User: The target is a DUF4256 domain-containing protein from Bacillota: MIEINQQEFLTTLQQRLTERHPEIDWTAVQTALLLDQQWEVLARMEATGGEVDLVNETDDTYVFFDCAEESPVDRRAVCYDEAALAARKNATSMEQLSNEIGAAVLTEEDYQFLQTLGDFDQKSQSWLATDPAFRQHGDALFGSKRHGRTFAYYNGVQSYYSNRGFRCKFTVNKG

The starting design is a 65-residue minibinder: EIEEVEVESENGIEEVEIEKETENIYEFELDGDIFRVPAPSIEEVIMYIRELVDFFAEEEEEEEV

Structure prediction before any mutation:
């Protein structure tokens, strides 16, 4: 169970957003977060090390990504999905943990966008959500950034590494 | 066809077997694990391998058993 605290999370997020996005209307963000308990997903992302931050805004949404500089320690040493767990008794899966968080995993397109906002995963790797239609060899994508370039590789869904985790995203509806 | 190439990295030179699976998709093995890269040429794949080899050399602590 991922433990969360509303006031602690909202205080942390308010401080972060006000510092990094000085033009933002925190009251509007907070109002949106409280609708349908949307804050809970972001709080679980934060509690597992995501360092959640606002990466995009539309008329109807706020879009948040995990923006920790390196993939979160609490998200590491995971294989890709639950099917891979049958072959690996000492690993947890990205799919299992992302479901507990309640957030989607970044796709390659999302990851490329994230990497335009900063230098992420220079000392870590992140699994990327890979459409099952393109996983014909039992593999999935993971990414990193090396020397200013984003690299993505396919690797078996059963693989896990101590410095490979994953990153989540969540879209908050303004109501 | 399988091709062995020397991959120069920050940690020296490694010999890596590269197999072209289909046009623009290459497979290679590092320390018993298999990776695939969509790339237009073997020269591009070598760049991917170099960066991954350097990444793992910097870690040195975690490998799949």
């Amino acid at each position: 169970m991922i433990e969360i605290n509303q006031q602690e999370f909202l205080t942390t997020l308010q401080q972060r957003l006000t510092e990094r996005h000085p033009e933002i209307d925190w009251t509007a963000v907070q109002t949106a977060l409280l609708l349908d308990q949307q804050w809970e997903v972001l709080a679980r992302m934060e509690a597992t090390g995501g360092e959640v931050d606002l990466v995009n805004e539309t008329d109807d949404t706020y879009v948040f990504f995990d923006c920790a500089e390196e993939s979160p320690v609490d998200r590491r040493a995971v294989c890709y999905d639950e099917a891979a767990l049958a072959a690996r008794k000492n690993a947890t899966s990205m799919e299992q943990l992302s479901n507990e968080i309640g957030a989607a995993v970044l796709t390659e397109e999302d990851y490329q966008f994230l990497q335009t906002l900063g230098d992420f995963d220079q000392k870590s790797q992140s699994w990327l959500a890979t459409d099952p239609a393109f996983r014909q060899h039992g593999d999935a994508l993971f990414g990193s950034k090396r020397h200013g370039r984003t690299f993505a590789y396919y690797n078996g869904v059963q693989s896990y590494y101590s410095n490979r985790g994953f990153r989540c995203k969540f879209t908050v509806n303004k109501g | 066809e399988i091709e062995e190439v020397e991959v120069e990295s920050e940690n020296g030179i490694e010999e890596v077997e590269i197999e072209k699976e289909t046009e623009n998709i290459y497979e290679f093995e590092l320390d018993g694990d298999i990776f695939r890269v969509p790339a237009p040429s073997i020269e591009e794949v070598i760049m991917y391998i170099r960066e991954l080899v350097d990444f793992f050399a910097e870690e040195e602590e975690e490998e799949e058993v």

How does it sit?

Expert: All structures and binding effects here are computed, not measured. The binder's fourth strand makes backbone hydrogen bonds from Ile34 and Arg36 to target Asn155 and Tyr154. Its Phe28, Phe35, Tyr48 and Leu52 cover an aromatic patch formed by target Phe142, Phe151 and Tyr153, while helix glutamates pair with target Arg146 and Arg149.

User: Is binding diminished in the R36K, L52M, E58D variant?

Expert: Yes, greatly, in the prediction. Binder Arg36 and Glu58 originally pair with target Asp139 and Arg146, and Leu52 touches the aromatic patch. The variant cannot be placed reliably, so the cause is unclear.

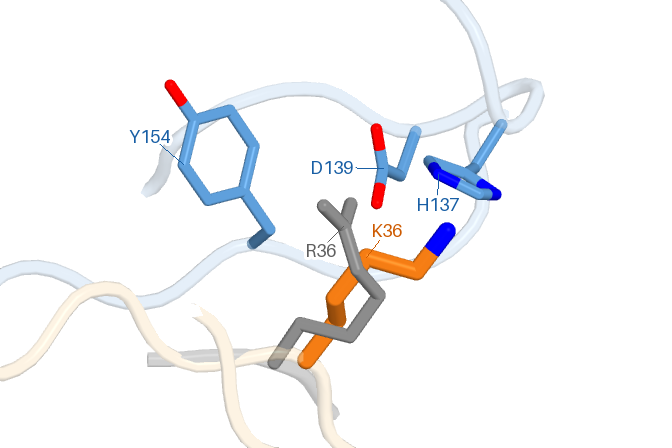
R36K overlaid on the earlier pose, with the old side chain gray, the new orange, and target His137, Asp139 and Tyr154 blue. Each close-up shows one of several predicted models, with close polar atoms joined by dashes; the text follows the consensus of the predictions, so the two can differ.

User: How would the binder fare with R36W, E51Q and F56L?

Expert: Likely far worse, with no dependable pose. Removing the charges that pair with target Asp139 and Arg146 may contribute, but no mutation is isolated.

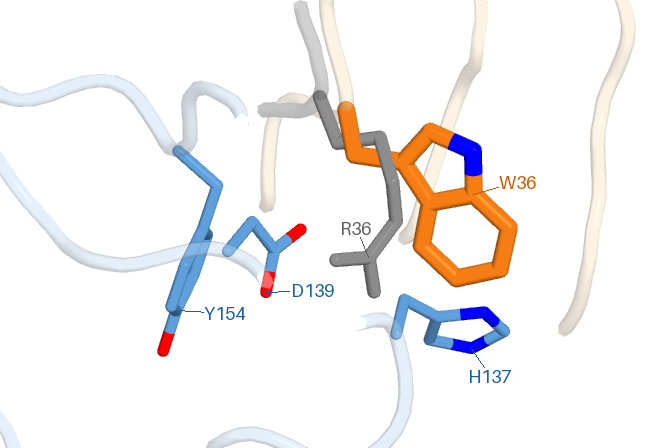
R36W overlaid on the earlier pose, beside target His137, Asp139 and Tyr154.

User: Could Y48R, F56H and E64D give a tighter hold?

Expert: No, a much looser one is predicted. Binder Tyr48 and Phe56 originally rest against target aromatic rings, which may suit polar replacements poorly, though the new contacts are uncertain.

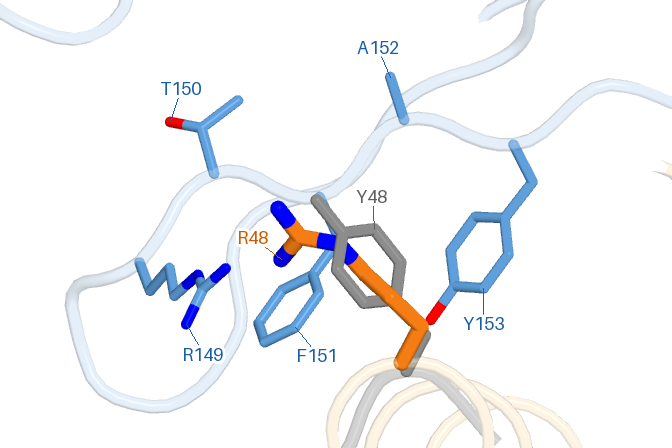
Y48R overlaid on the earlier pose, near target Phe151 and Tyr153.

User: Predict the effect of E21A, Y48F and E51D on complex formation.

Expert: It is predicted to be strongly disfavoured. Binder Glu21 only grazes the target, Tyr48 loses just a hydroxyl, and Asp51 shortens the reach toward target Arg146. Without a trustworthy pose, the large drop goes unexplained.

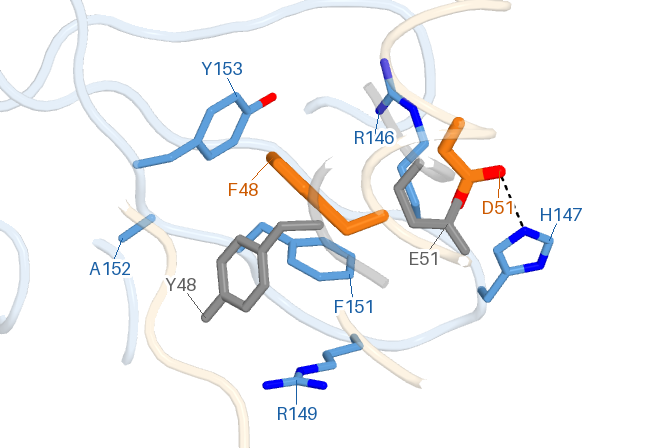
E51D and Y48F near target Arg146, His147, Phe151 and Tyr153.

User: Tighter or looser after D33Q, Y48I and E59Q?

Expert: Much looser, as modelled. Binder Asp33 hydrogen-bonds to target Asn155, Ser159 and Tyr161. A longer, neutral glutamine might disrupt that network, but no clear placement emerges to separate this from the other mutations.

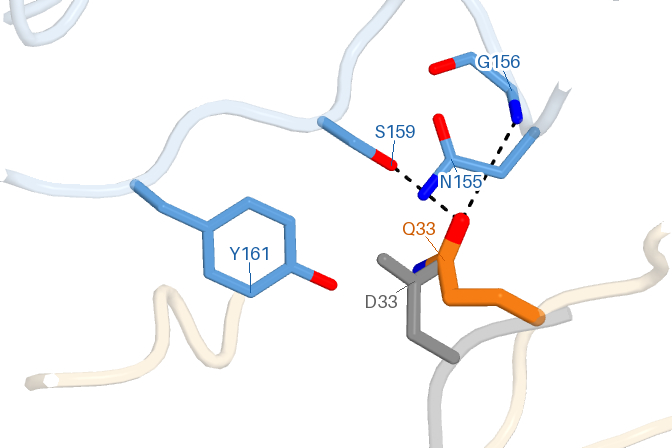
D33Q beside target Asn155, Ser159 and Tyr161.

User: True or false: the R36K, P38K, Y48A variant binds less tightly than the baseline.

Expert: False; predicted binding is roughly equal. Binder Lys36 keeps the salt bridge to target Asp139, while Lys38 loses proline's contact with target Tyr154. Binder Ala48 still touches target Phe151 and Tyr153 and keeps its backbone hydrogen bond, suggesting that the tyrosine ring is dispensable.

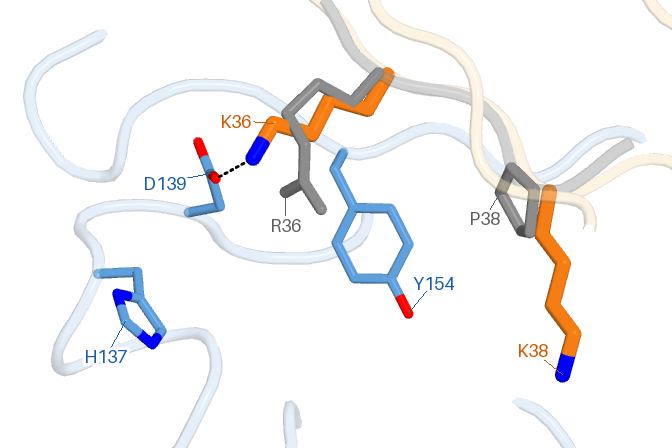
R36K and P38K near target His137, Asp139 and Tyr154.

User: Is binding diminished with E1H, R36K and Y48A?

Expert: No, it is predicted to stay about level, so the starting design remains the baseline. Binder position 1 makes no lasting contact either way, and Lys36 and Ala48 again preserve the main interactions.

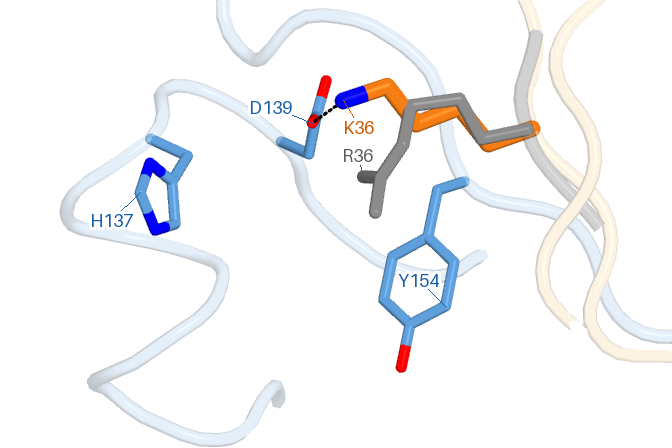
R36K beside target His137, Asp139 and Tyr154.

User: Were the binder to carry F35W, Y48L and E58W, how would it fare?

Expert: Likely far worse than the baseline. Tryptophan may crowd the spot where binder Phe35 meets target Phe142, and cannot replace Glu58's salt bridge to target Arg146. The new arrangement is unresolved.

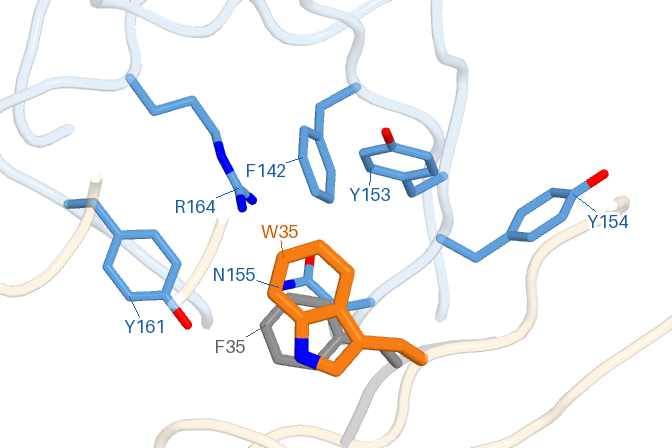
F35W near target Phe142, Tyr153 and Asn155.

User: Could E51A, F55L and F56L tighten the hold?

Expert: Yes, a tighter hold is predicted, and this becomes the baseline. Binder Ala51 gives up glutamate's bonds to target Arg146 and His147 but still touches Arg146 and Phe151. Binder Leu55 trades target Lys123 for Ser144, and Leu56 stays against target Tyr161. Binder Leu52 gains a backbone hydrogen bond to target Tyr153, so the smaller side chains may together let the helix seat better.

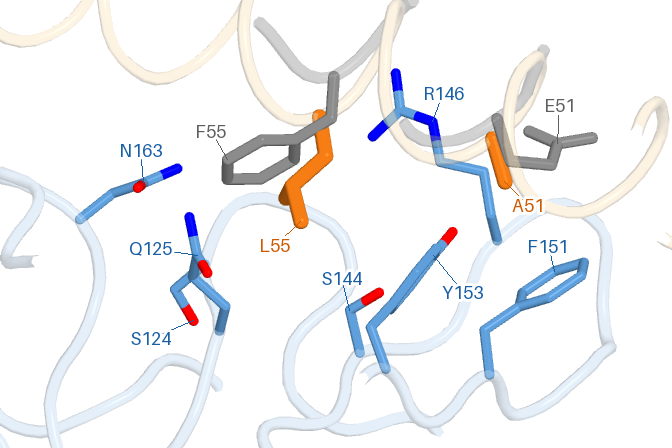
F55L and E51A near target Ser124, Gln125, Ser144, Arg146 and Phe151.

User: What do you predict for complex formation with Y48L, L52M and D54Y?

Expert: It is expected to be strongly disfavoured. Binder Tyr48 and Leu52 cover the aromatic patch, and Asp54 lies against target Arg146. Reshaping that surface while removing an acid may spoil the fit, though no reliable pose shows how.

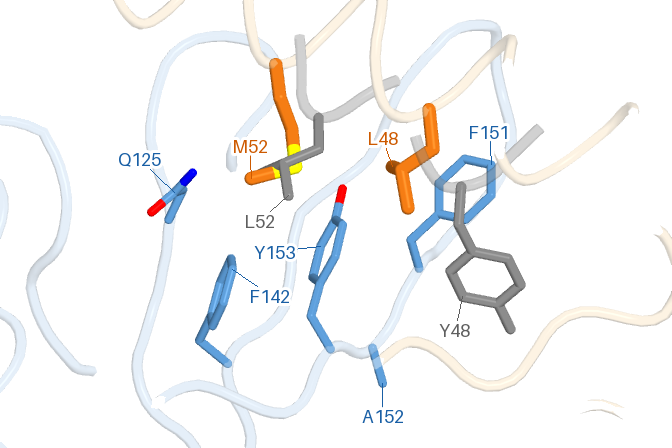
Y48L and L52M near target Phe142, Phe151 and Tyr153.

User: Tighter or looser with F35D, L55K and E63Q?

Expert: Far looser, by prediction, with no settled placement. Binder Phe35 lies against target Phe142, and Leu55 against target Ser124, Gln125 and Ser144. Burying charges at these sites is probably costly.

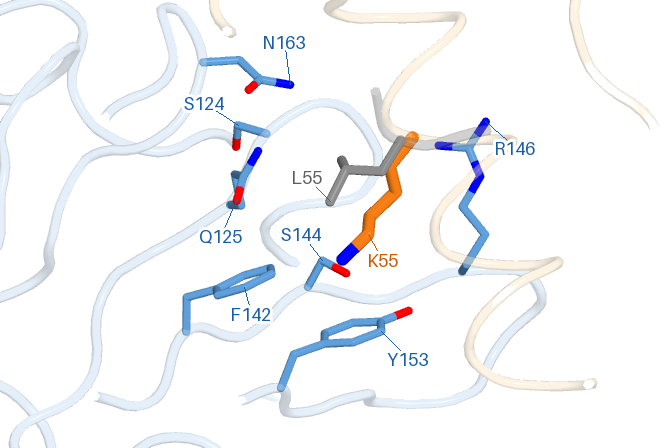
L55K overlaid on the earlier pose, near target Ser124, Gln125 and Ser144.

User: True or false: E10D, A51Y and D54Y weaken binding.

Expert: True, and the computed loss is large. Binder Ala51 sits against target Arg146 and Phe151, where tyrosine may not fit, and Tyr54 removes a charge beside that arginine. The variant's own contacts are uncertain.

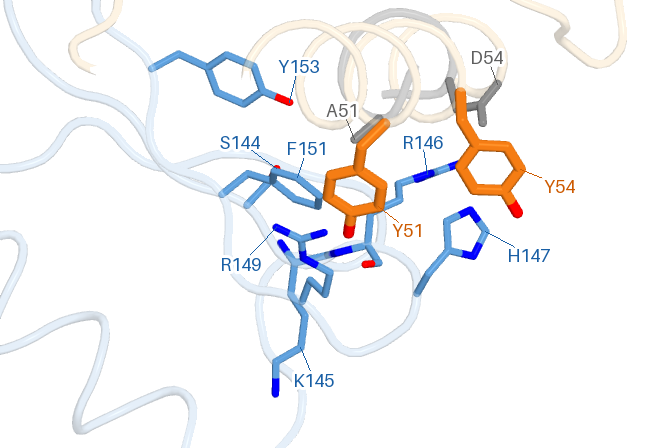
A51Y and D54Y overlaid on the earlier pose, near target Arg146 and Phe151.

User: Is binding diminished by R36K, P38K and L52M?

Expert: No, it is modelled as about equal, and the baseline stands. Binder Lys36 keeps the pairing with target Asp139, Lys38 touches target Tyr154 as proline does, and flexible Met52 reproduces leucine's contacts with target Phe142 and Tyr153.

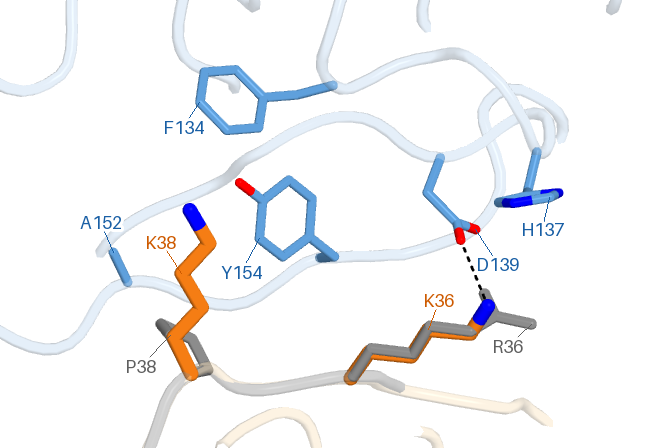
R36K and P38K beside target Asp139 and Tyr154.

User: How would a binder carrying I34N, L52Y and L56I fare?

Expert: Likely far worse. Tyrosine may be too bulky where binder Leu52 meets target Phe142 and Tyr153. With no credible pose, however, the mutations beside target Asn155 and Tyr161 could equally be responsible.

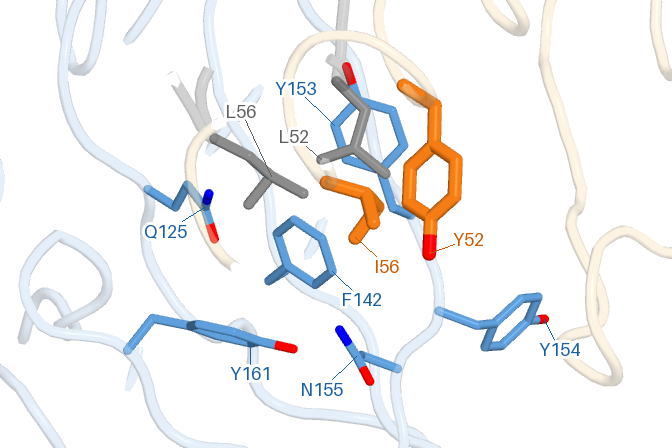
L52Y and L56I near target Phe142, Tyr153 and Tyr161.

User: Could P38K, M47I and V53I give a tighter hold?

Expert: Yes, the predicted hold is tighter, and all three join the baseline. Binder Lys38 adds a hydrogen bond to target Tyr154, and Ile47 rests on target Phe151, which the previous baseline's methionine only brushes. Binder position 53 stays off the interface. Earlier variants with P38K show no gain, so it may not suffice alone.

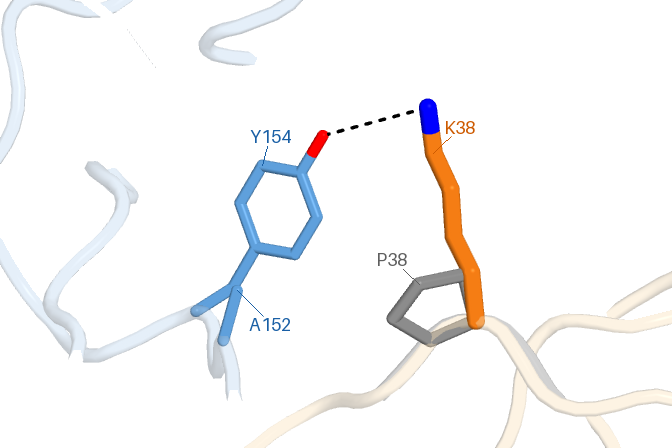
P38K beside target Ala152 and Tyr154.

User: Predict how Y48K, L55M and E63R affect complex formation.

Expert: It is predicted to be disfavoured, so these are dropped. Binder Lys48 keeps tyrosine's contacts but brings a charge to the aromatic patch. Binder Met55 loses target Ser124 and Ser144, and Arg63's new contact with target Ser162 apparently does not compensate.

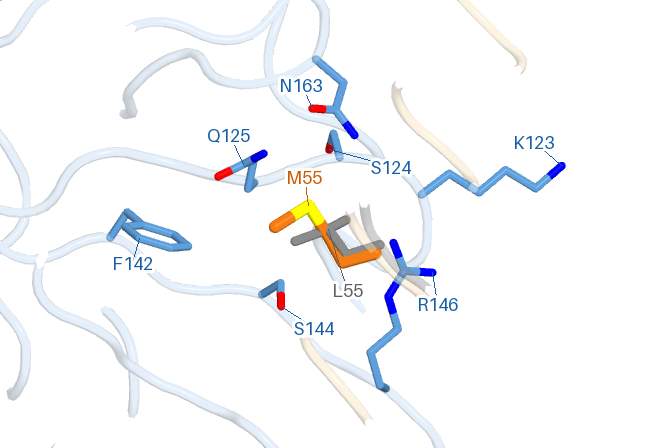
L55M near target Ser124, Gln125 and Ser144.

User: Which design comes out best?

Expert: The predictions favour the one carrying P38K, M47I, E51A, V53I, F55L and F56L: EIEEVEVESENGIEEVEIEKETENIYEFELDGDIFRVKAPSIEEVIIYIRALIDLLAEEEEEEEV

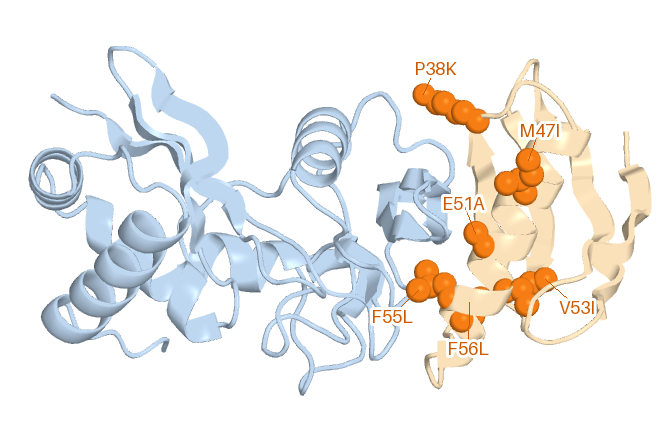
The final complex, with the target pale blue, the binder pale orange and the mutated side chains as orange spheres.

User: What does this target want from a binder?

Expert: The predictions favour a strand whose backbone bonds to target Tyr154 and Asn155. Along it, the best binder has Asp33 for hydrogen bonding, Phe35 against target Phe142, and Lys38 against target Tyr154. Either arginine or lysine at binder position 36 can pair with target Asp139.

On the helix, they favour modest nonpolar side chains: Ile47, Ala51, leucine or methionine at 52, and leucines at 55 and 56, bordered by acids facing target Arg146 and Arg149. Binder position 48 accepts tyrosine or alanine; variants with other replacements there fare worse, for reasons the contacts do not settle.

They weigh against extra bulk at binder positions 35, 51 and 52, and against charges at 35, 48 and 55. Because every variant combines mutations, these single-position preferences remain inferences.